Engineer: A phenylalanine sits on a helix of the target, among valines and leucines, facing the binder's strands. What are these two proteins?

Analyst: The target is DNA primase from Sulfolobaceae, possibly just one domain, and its partner is a 67-residue minibinder. Every structure and outcome here is computed, and no affinity is measured.

Engineer: Here is the target sequence: MRKLSLEEYLNEYLPKLNDEETYLFYLISRDREAKRQGLRIDKVLYRIWDVEPLKAVKILSAIRDNVEFEVKGIKIRKEWIKIMHVLNPVNISKASKEAVVRFLQECEKKPDISKILFSELPRHIDFKIFMVDIDSKDRKIIEQMKGLKPRLVLTTRRGFHIHFWREDLEDPHVLFALKDVEIKTRDSIEYVPINQGVFTPEAYEITDVEEIYSLLD

And the starting binder: QRSDIFFPAKNKKSARRGEKFLKSVPKATIVEIFETDDSVILILRIRDDGEEVIAFIFLDRDQFRRR

Folding the sequences together gives this model.
């Protein structure tokens, strides 16, 4: 089990892009305790695409540190702001062509190109990675995945995200039989493994789910 | 000189011309969006046969206002 640096995660681990593809990076307002208190603060605050991943993360970090946001009259606290990315590559060329075509077809109706583009993006995801979202540190939940071939575990505040690449799975249906987990697919979002305020997600390259036992402490 | 391409969408005919062009190119990416109350400017990167060109799509909302 090897801990990946940010650069190793972004430039070596993530699937290689073809010349039509990008990674979509997000600045997201999200907080579990704020939601529990009834505050409606969930929102994508900013998006970056078509930029080298490390540069995108640096730009979003600067925006998080220097820009004040408000959602539905609520001033967004910096600890609520996460830097995340769409886990799978997005075919931005196909999404762009379809978005511009729709924009021009609707030109008399004051079309919102950003809204159109971001409604097209989920339709053009190059689905390569399943994410198993575990919101606990229970060893029994991890034991269910013995014999599967993971590539990465990312630590979260309360649990783990485990990445299974589709090419490594003979039958992906086995993932949907797992109990007490959430299976995230095509348009899943993942933390960038950097300081997120209240916690720092860490990415570990693994070849066996049993390696995760050392992170349970 | 690189051949920049401009598609002013002043009416349905000019918008349709831009639409036909976009359908004819193999690869296009929106790289910038500039939007005001009055206008939208899209900057596209077009790739065809290893060549890269920049295209601009301009929509002036005042040209489409009802009278």
């Amino acid at each position: 089990m090897r801990k990946l640096s940010l650069e190793e995660y972004l430039n070596e681990y993530l699937p290689k892009l073809n010349d039509e593809e990008t990674y979509l990076f997000y600045l997201i307002s999200r907080d579990r305790e704020a939601k529990r208190q009834g505050l409606r603060i969930d929102k994508v605050l900013y998006r970056i695409w078509d930029v080298e991943p490390l540069k995108a993360v640096k730009i979003l970090s600067a925006i998080r540190d220097n820009v004040e946001f408000e959602v539905k009259g609520i001033k967004i606290r910096k600890e609520w702001i996460k830097i995340m990315h769409v886990l799978n590559p997005v075919n931005i060329s196909k999404a762009s062509k379809e978005a511009v075509v729709r924009f021009l077809q609707e030109c008399e109706k004051k079309p919102d190109i950003s809204k159109i583009l971001f409604s097209e993006l989920p339709r053009h995801i190059d689905f390569k990675i399943f994410m198993v979202d575990i919101d606990s540190k229970d060893r029994k939940i991890i034991e269910q995945m013995k014999g599967l071939k993971p590539r990465l575990v990312l630590t979260t505040r309360r649990g783990f995200h485990i990445h299974f690449w589709r090419e490594d799975l003979e039958d992906p249906h086995v993932l949907f039989a797992l109990k007490d987990v959430e299976i995230k697919t095509r348009d899943s979002i993942e933390y960038v493994p950097i300081n997120q305020g209240v916690f720092t997600p860490e990415a570990y390259e693994i070849t066996d789910v049993e390696e995760i036992y050392s992170l349970l402490d | 000189q690189r051949s920049d391409i401009f598609f002013p969408a002043k009416n349905k005919k000019s918008a349709r011309r831009g639409e036909k062009f976009l359908k004819s190119v193999p690869k296009a990416t929106i790289v910038e969006i500039f939007e005001t109350d009055d206008s939208v400017i899209l900057i596209l990167r077009i790739r065809d046969d290893g060549e890269e060109v920049i295209a601009f799509i301009f929509l002036d909302r005042d040209q489409f206002r009802r009278r």

Each variant is made from the best design so far, the reference, and compared with it. Is mutating binder Leu59 to Ala a predicted downgrade?

Analyst: No, essentially a lateral move. Leu59, on strand 4, rests against that phenylalanine, target Phe103, and against Cys107. Alanine keeps only the Phe103 contact, and binder Arg61 loses its hydrogen bond to the backbone of target Pro111. Those contacts seem dispensable, but with nothing gained, Leu59 stays.

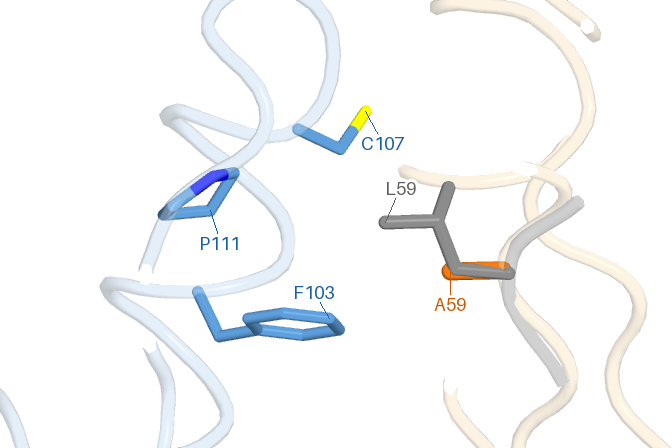
Binder Leu59 to Ala beside Phe103, Cys107 and Pro111, with the old side chain gray, the new one orange and target residues blue. Each close-up shows one of several predicted models, with close polar atoms joined by dashes; the text follows the consensus of the predictions, so the two can differ.

Engineer: Does binder Val25 to Ile leave predicted binding intact?

Analyst: No, it impairs it. This loop residue hydrogen-bonds to target Lys97 through its backbone, and isoleucine does the same. Elsewhere, binder Arg47 loses its hydrogen bond to the backbone of target Asp19. The contacts don't show why a small addition has that effect. Val25 stays.

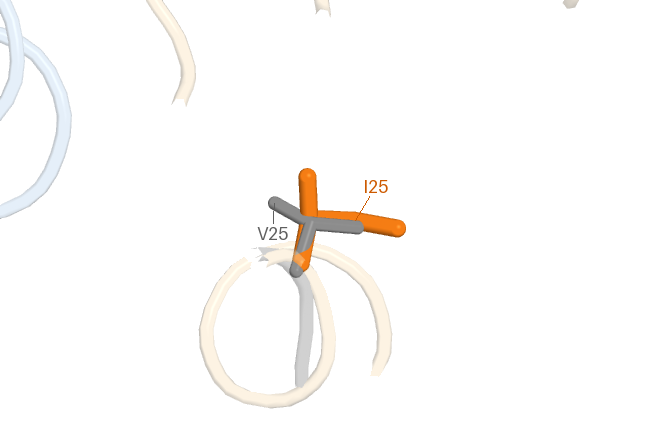
Binder Val25 to Ile, with no target residue near enough to be drawn.

Engineer: Would the binder bind better or worse with Lys12 to Asn and Ile57 to Gln?

Analyst: Worse, by the prediction. Lys12, on helix 1, forms a salt bridge with target Glu108, which the shorter, neutral asparagine only grazes. Ile57, on strand 4, lies against target Leu104, while glutamine finds no lasting partner. Other contacts shift both ways, and binder Leu42 leaves target Phe103. Losing either the charge pair or the hydrophobic contact could be responsible, and both mutations are dropped.

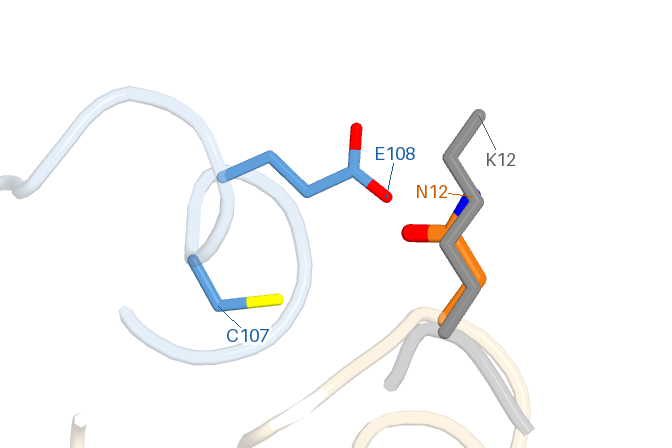
Binder Lys12 to Asn, with target Cys107 and Glu108.

Engineer: Do binder Leu42 to Arg and Arg47 to Met improve the computed affinity?

Analyst: No, it drops sharply, and the binder can't be placed reliably. Both sit on strand 3. In the reference, Leu42 nestles among target Val100, Phe103 and Ile113, a greasy patch that would poorly accommodate a charge. Methionine also can't replace Arg47's hydrogen bond to target Asp19. I suspect the buried arginine, but the pair doesn't isolate it.

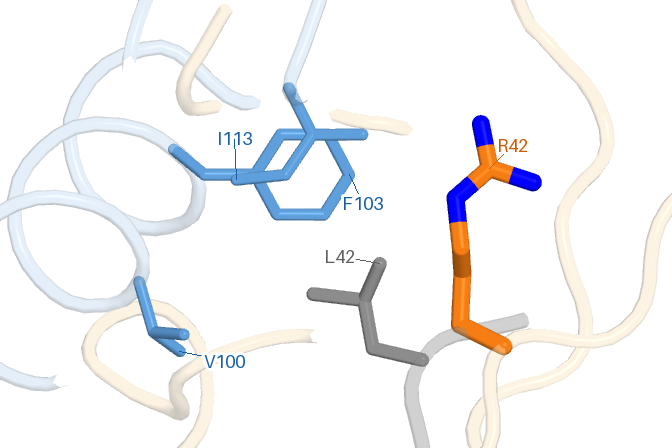
Binder Leu42 to Arg, laid onto the earlier design's pose, with target Val100, Phe103 and Ile113.

Engineer: Would binder Ala28 to Asp with Glu35 to Val count as affinity-maturing?

Analyst: No, predicted affinity erodes badly, and no dependable pose remains. On strand 2, Ala28 touches target Lys97 and makes a backbone hydrogen bond to Ser93. Aspartate may crowd that close approach. Valine would remove the like-charge pairing of Glu35 with target Asp112, but any benefit is invisible here. Neither is kept.

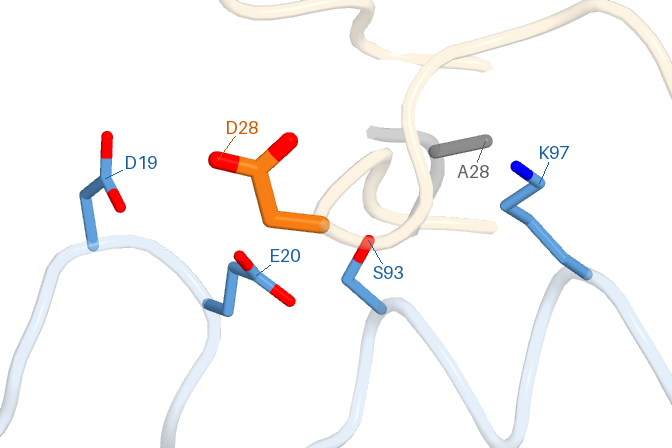
Binder Ala28 to Asp, laid onto the earlier design's pose, with target Asp19, Glu20, Ser93 and Lys97.

Engineer: Should binder Val40 to Leu with Arg45 to Ser be considered a downgrade?

Analyst: Yes, a large predicted one, leaving the binding position uncertain. Both are on strand 3, where Val40 meets target Phe103 and Arg45 pairs with target Asp50. Leucine may be too bulky against the ring, and serine gives up the salt bridge. Either could account for it.

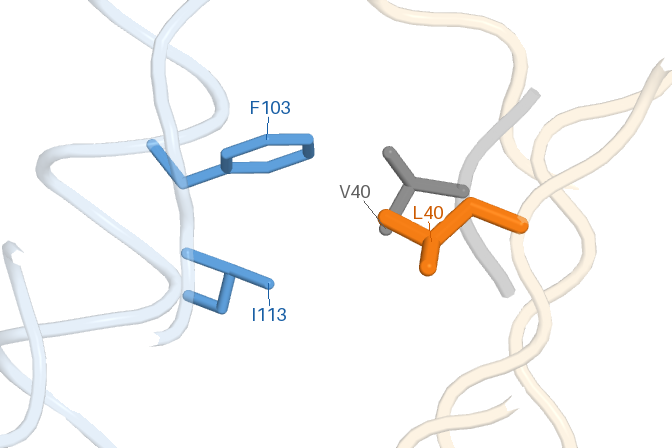
Binder Val40 to Leu, with target Phe103 and Ile113.

Engineer: Is binding expected to survive binder Arg61 to Tyr?

Analyst: Yes, essentially untouched. In this loop, either residue leans on target Lys110 and hydrogen-bonds to the backbone of Pro111. Both have long side chains that can donate a hydrogen bond, so the charge appears unnecessary. The reference keeps arginine.

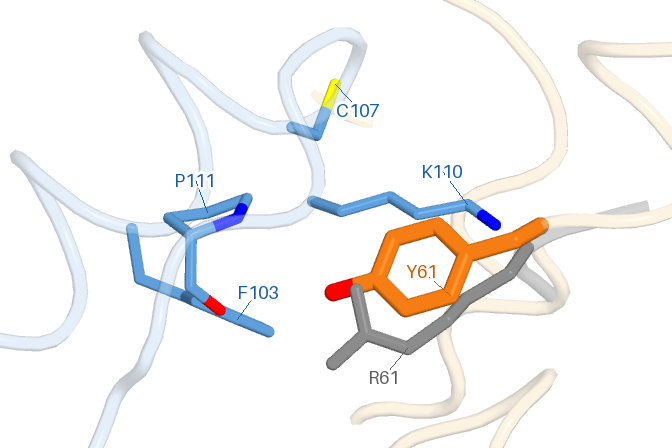
Binder Arg61 to Tyr, with target Phe103, Cys107, Lys110 and Pro111.

Engineer: Is binding better or worse after binder Val25 to Asp and Ile33 to Thr?

Analyst: Much worse in the model, with no trustworthy pose. Ile33, on strand 2, covers target Ile113, and threonine offers less hydrophobic surface. Val25's bond to target Lys97 uses the backbone, so aspartate might act by disturbing the loop. Their effects can't be separated, and both are discarded.

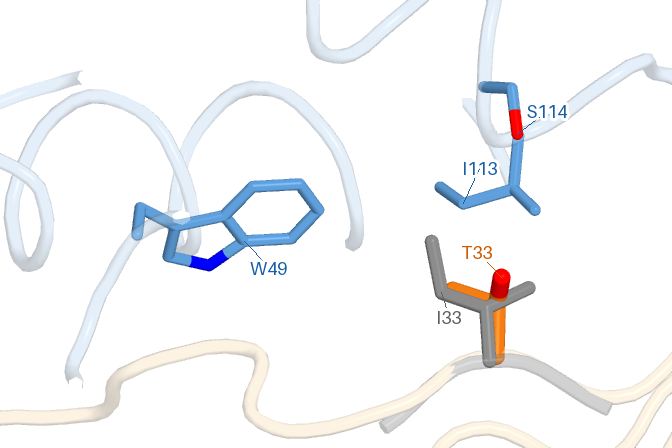
Binder Ile33 to Thr, with target Trp49, Ile113 and Ser114.

Engineer: Does affinity improve with binder Lys27 to Met and Leu59 to Arg?

Analyst: No, predicted affinity drops. Lys27, on strand 2, forms a salt bridge with target Asp19 and touches Glu20, whereas methionine merely brushes Asp19 and Ser93. Arg59 makes no stable contact where leucine met target Phe103 and Cys107. Binder Lys12 also loses target Glu108. Alanine was tolerated at 59, so lost leucine packing alone seems an unlikely cause. The reference stands.

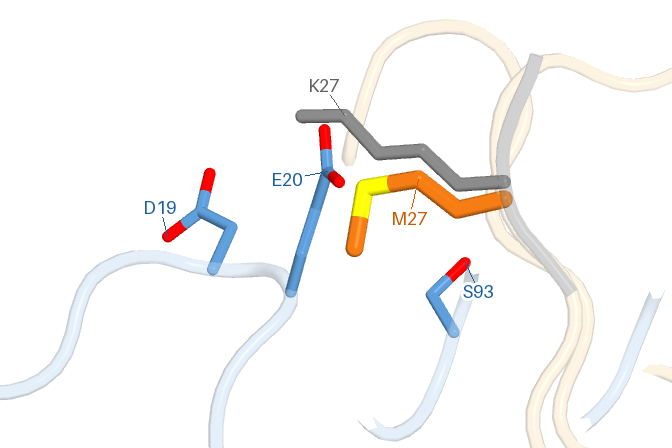
Binder Lys27 to Met, with target Asp19, Glu20 and Ser93.

Engineer: Is binder Lys12 to Arg with Val40 to Ala an affinity-maturing change?

Analyst: Yes, it is predicted to mature affinity. Arg12 keeps the salt bridge to target Glu108 and adds a hydrogen bond to the backbone of Gln105, as its branched, charged tip allows. Ala40 still touches target Phe103, and binder Glu35 gains packing and a hydrogen bond to the backbone at target Ile113. The smaller residue may let the sheet settle closer, though neither mutation is tested alone. Both enter the reference.

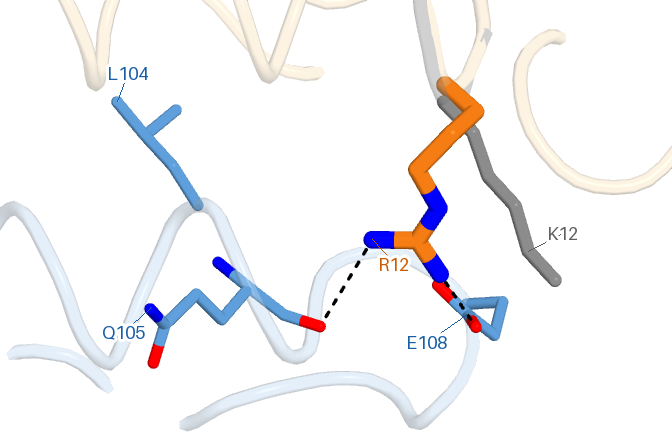
Binder Lys12 to Arg, with target Leu104, Gln105 and Glu108.

Engineer: Are binder Ala15 to Trp and Arg65 to Glu a downgrade from that?

Analyst: Yes, a severe one in the prediction, which no longer settles on a pose. Ala15, on helix 1, lightly touches target Leu104 and Cys107, and the gap may be too narrow for tryptophan. Loop residue Arg65 has no regular target partner, though reversing its charge could still matter. Both are dropped.

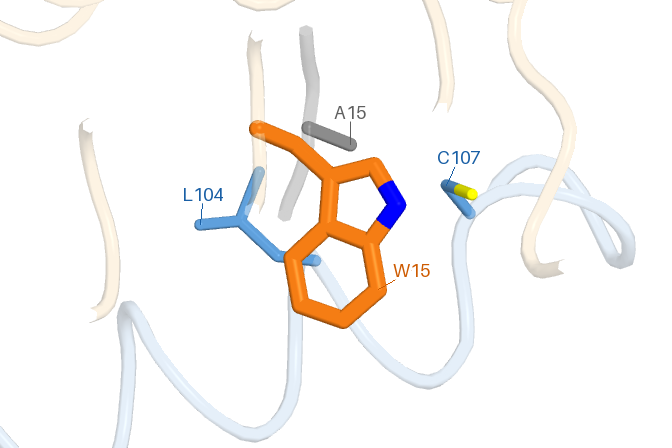
Binder Ala15 to Trp, with target Leu104 and Cys107.

Engineer: Do binder Ser24 to Arg and Thr29 to Ile leave binding intact?

Analyst: Yes, and they improve it in the model. Thr29, on strand 2, touches target Ile92, while isoleucine also reaches Asp50 and Ser93. Nearby, binder Arg47 takes over the salt bridge to target Asp19 from Lys27, which now bonds to Asp19's backbone and leaves Glu20. Position 24, on helix 1, makes no persistent contact either way. The broader packing is a plausible cause, although Arg24 could help indirectly. Both are carried forward.

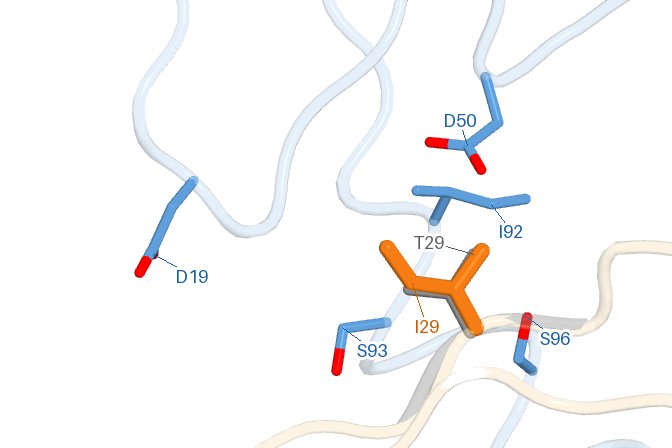
Binder Thr29 to Ile, with target Asp19, Asp50, Ile92, Ser93 and Ser96.

Engineer: Would binder Leu42 to Ile bind better or worse?

Analyst: Better, according to the prediction. Both residues contact target Val100, Phe103 and Ile113, so the partners don't explain the gain. Isoleucine branches nearer the backbone, which generally suits a strand, and it may fit this hydrophobic patch more snugly. Ile42 joins the reference.

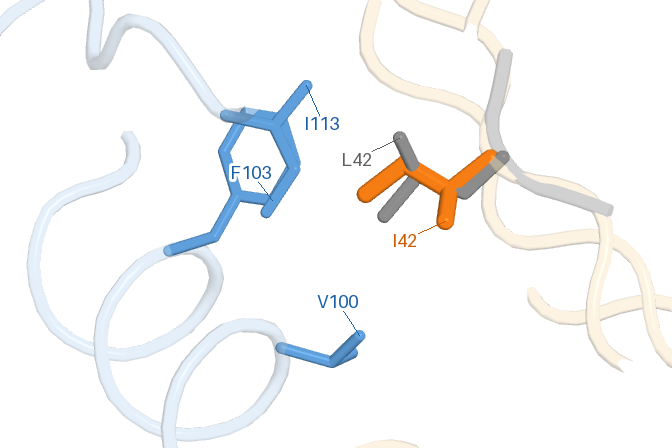
Binder Leu42 to Ile, with target Val100, Phe103 and Ile113.

Engineer: Do binder Ala28 to Gln and Phe64 to Tyr raise the affinity?

Analyst: No, computed affinity falls steeply, and the placement becomes unreliable. As with aspartate, a larger residue at 28 may crowd target Ser93 and Lys97, but both variants carry a second mutation. Here it adds a hydroxyl to loop residue Phe64, which lies against target Cys107 and Glu108. Neither is retained.

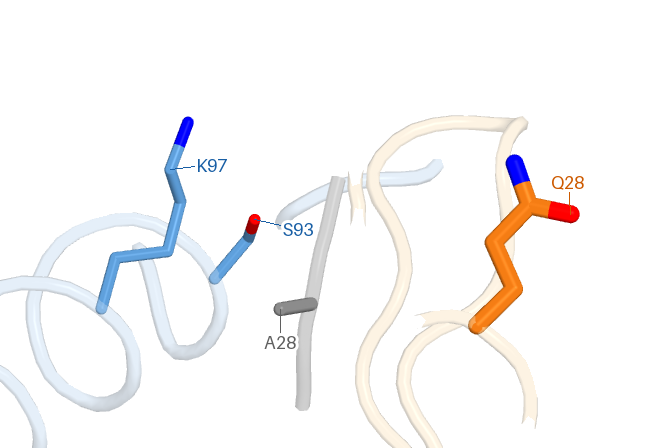
Binder Ala28 to Gln, laid onto the earlier design's pose, with target Ser93 and Lys97.

Engineer: Would binder Glu19 to Leu mature affinity?

Analyst: No, it erodes predicted affinity heavily. On helix 1, Glu19 lies against target Leu104 and Gln105. Leucine keeps both and adds Val101, but binder Arg12 loses its packing on Gln105 and the hydrogen bonds it makes by now to the backbones of Leu104 and Gln105. Glutamate may help position that polar network, which extra hydrophobic contact apparently can't replace. Glu19 stays.

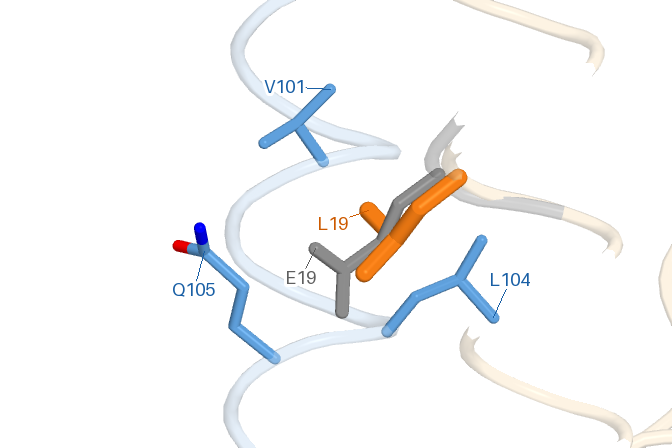
Binder Glu19 to Leu, with target Val101, Leu104 and Gln105.

Engineer: Is binder Leu22 to Val a downgrade?

Analyst: Yes, a major one as modelled, with no credible pose left. Leu22 extends from helix 1 to target Val100. Valine is shorter and less suited to helices, so it may both miss that contact and unsettle the helix. This mutation is alone, so the loss belongs to it, and leucine stays.

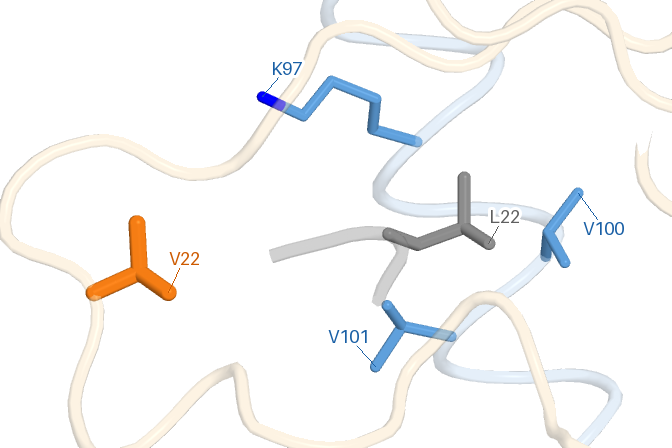
Binder Leu22 to Val, laid onto the earlier design's pose, with target Lys97, Val100 and Val101.

Engineer: Does binding hold up under binder Lys27 to Leu and Glu35 to Gln?

Analyst: No, predicted binding is badly impaired, and the pose is in doubt. Leucine's side chain can't replace Lys27's hydrogen bond to the backbone of target Asp19. Glu35, despite neighboring target Asp112, now hydrogen-bonds to Ser114 and to the backbones of Ile113 and Ser114. Glutamine would ease the repulsion but might weaken those bonds. The cause is unresolved, and neither is kept.

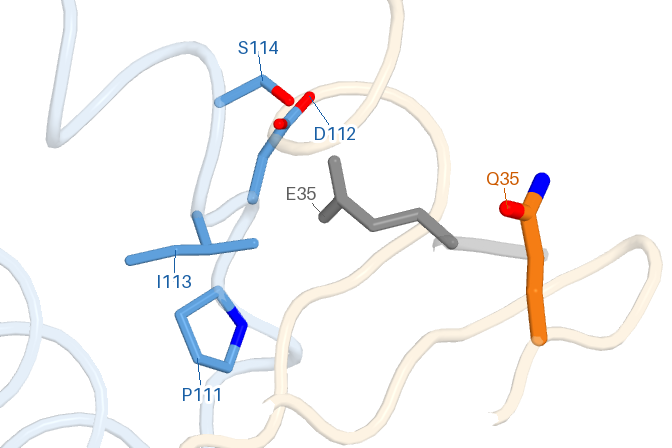
Binder Glu35 to Gln, with target Pro111, Asp112, Ile113 and Ser114.

Engineer: Better or worse with binder Leu22 to Val and Lys27 to Leu together?

Analyst: Far worse in the prediction, again without a convincing pose. The contacts at stake are with target Val100 and Asp19. Val22 alone already causes a large loss, so this shows only that Leu27 doesn't rescue it.

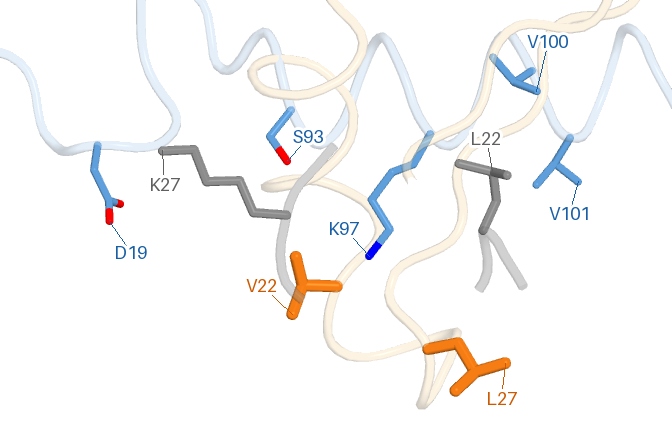
Binder Leu22 to Val and Lys27 to Leu, laid onto the earlier design's pose, with target Asp19, Ser93, Lys97, Val100 and Val101.

Engineer: Which design is best overall?

Analyst: The one combining Lys12 to Arg, Ser24 to Arg, Thr29 to Ile, Val40 to Ala and Leu42 to Ile. It is predicted to bind far better than the start, with a confidently modelled interface. Its sequence is: QRSDIFFPAKNRKSARRGEKFLKRVPKAIIVEIFETDDSAIIILRIRDDGEEVIAFIFLDRDQFRRR

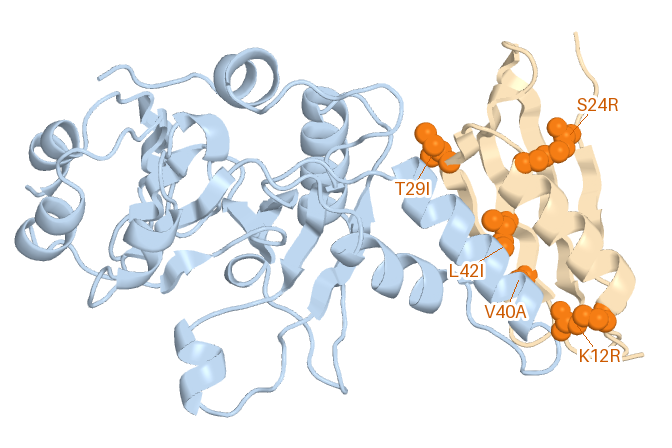
The final complex, with the target pale blue, the binder pale orange and side chains that differ from the start as orange spheres.

Engineer: So what does this target want from a binder?

Analyst: The predictions favor well-fitted hydrophobic residues over target Val100, Phe103, Leu104 and Ile113. The clearest cases are binder Leu22 and Ile42, supported by Ile33, Ile57 and small residues at 15 and 40. Strand 2 anchors through backbone hydrogen bonds, from Ala28 to target Ser93 and from Ile30 to target Trp49 and Ser96, with Ile29 packing between them.

Around that core, they favor binder Arg12 against target Glu108, Arg45 against Asp50, and Lys27 and Arg47 near Asp19, while keeping binder Glu19 beside target Gln105 and Glu35 beside Ser114. Binder positions 59 and 61 allow some freedom.

They disfavor Val22, Leu19 and Ile25 in the binder, each tested alone. Less certainly, since the evidence comes from paired mutations, they argue against a charge at 42, extra bulk at 15, 28 or 40, and removing the positive charges that face the target's acidic rim.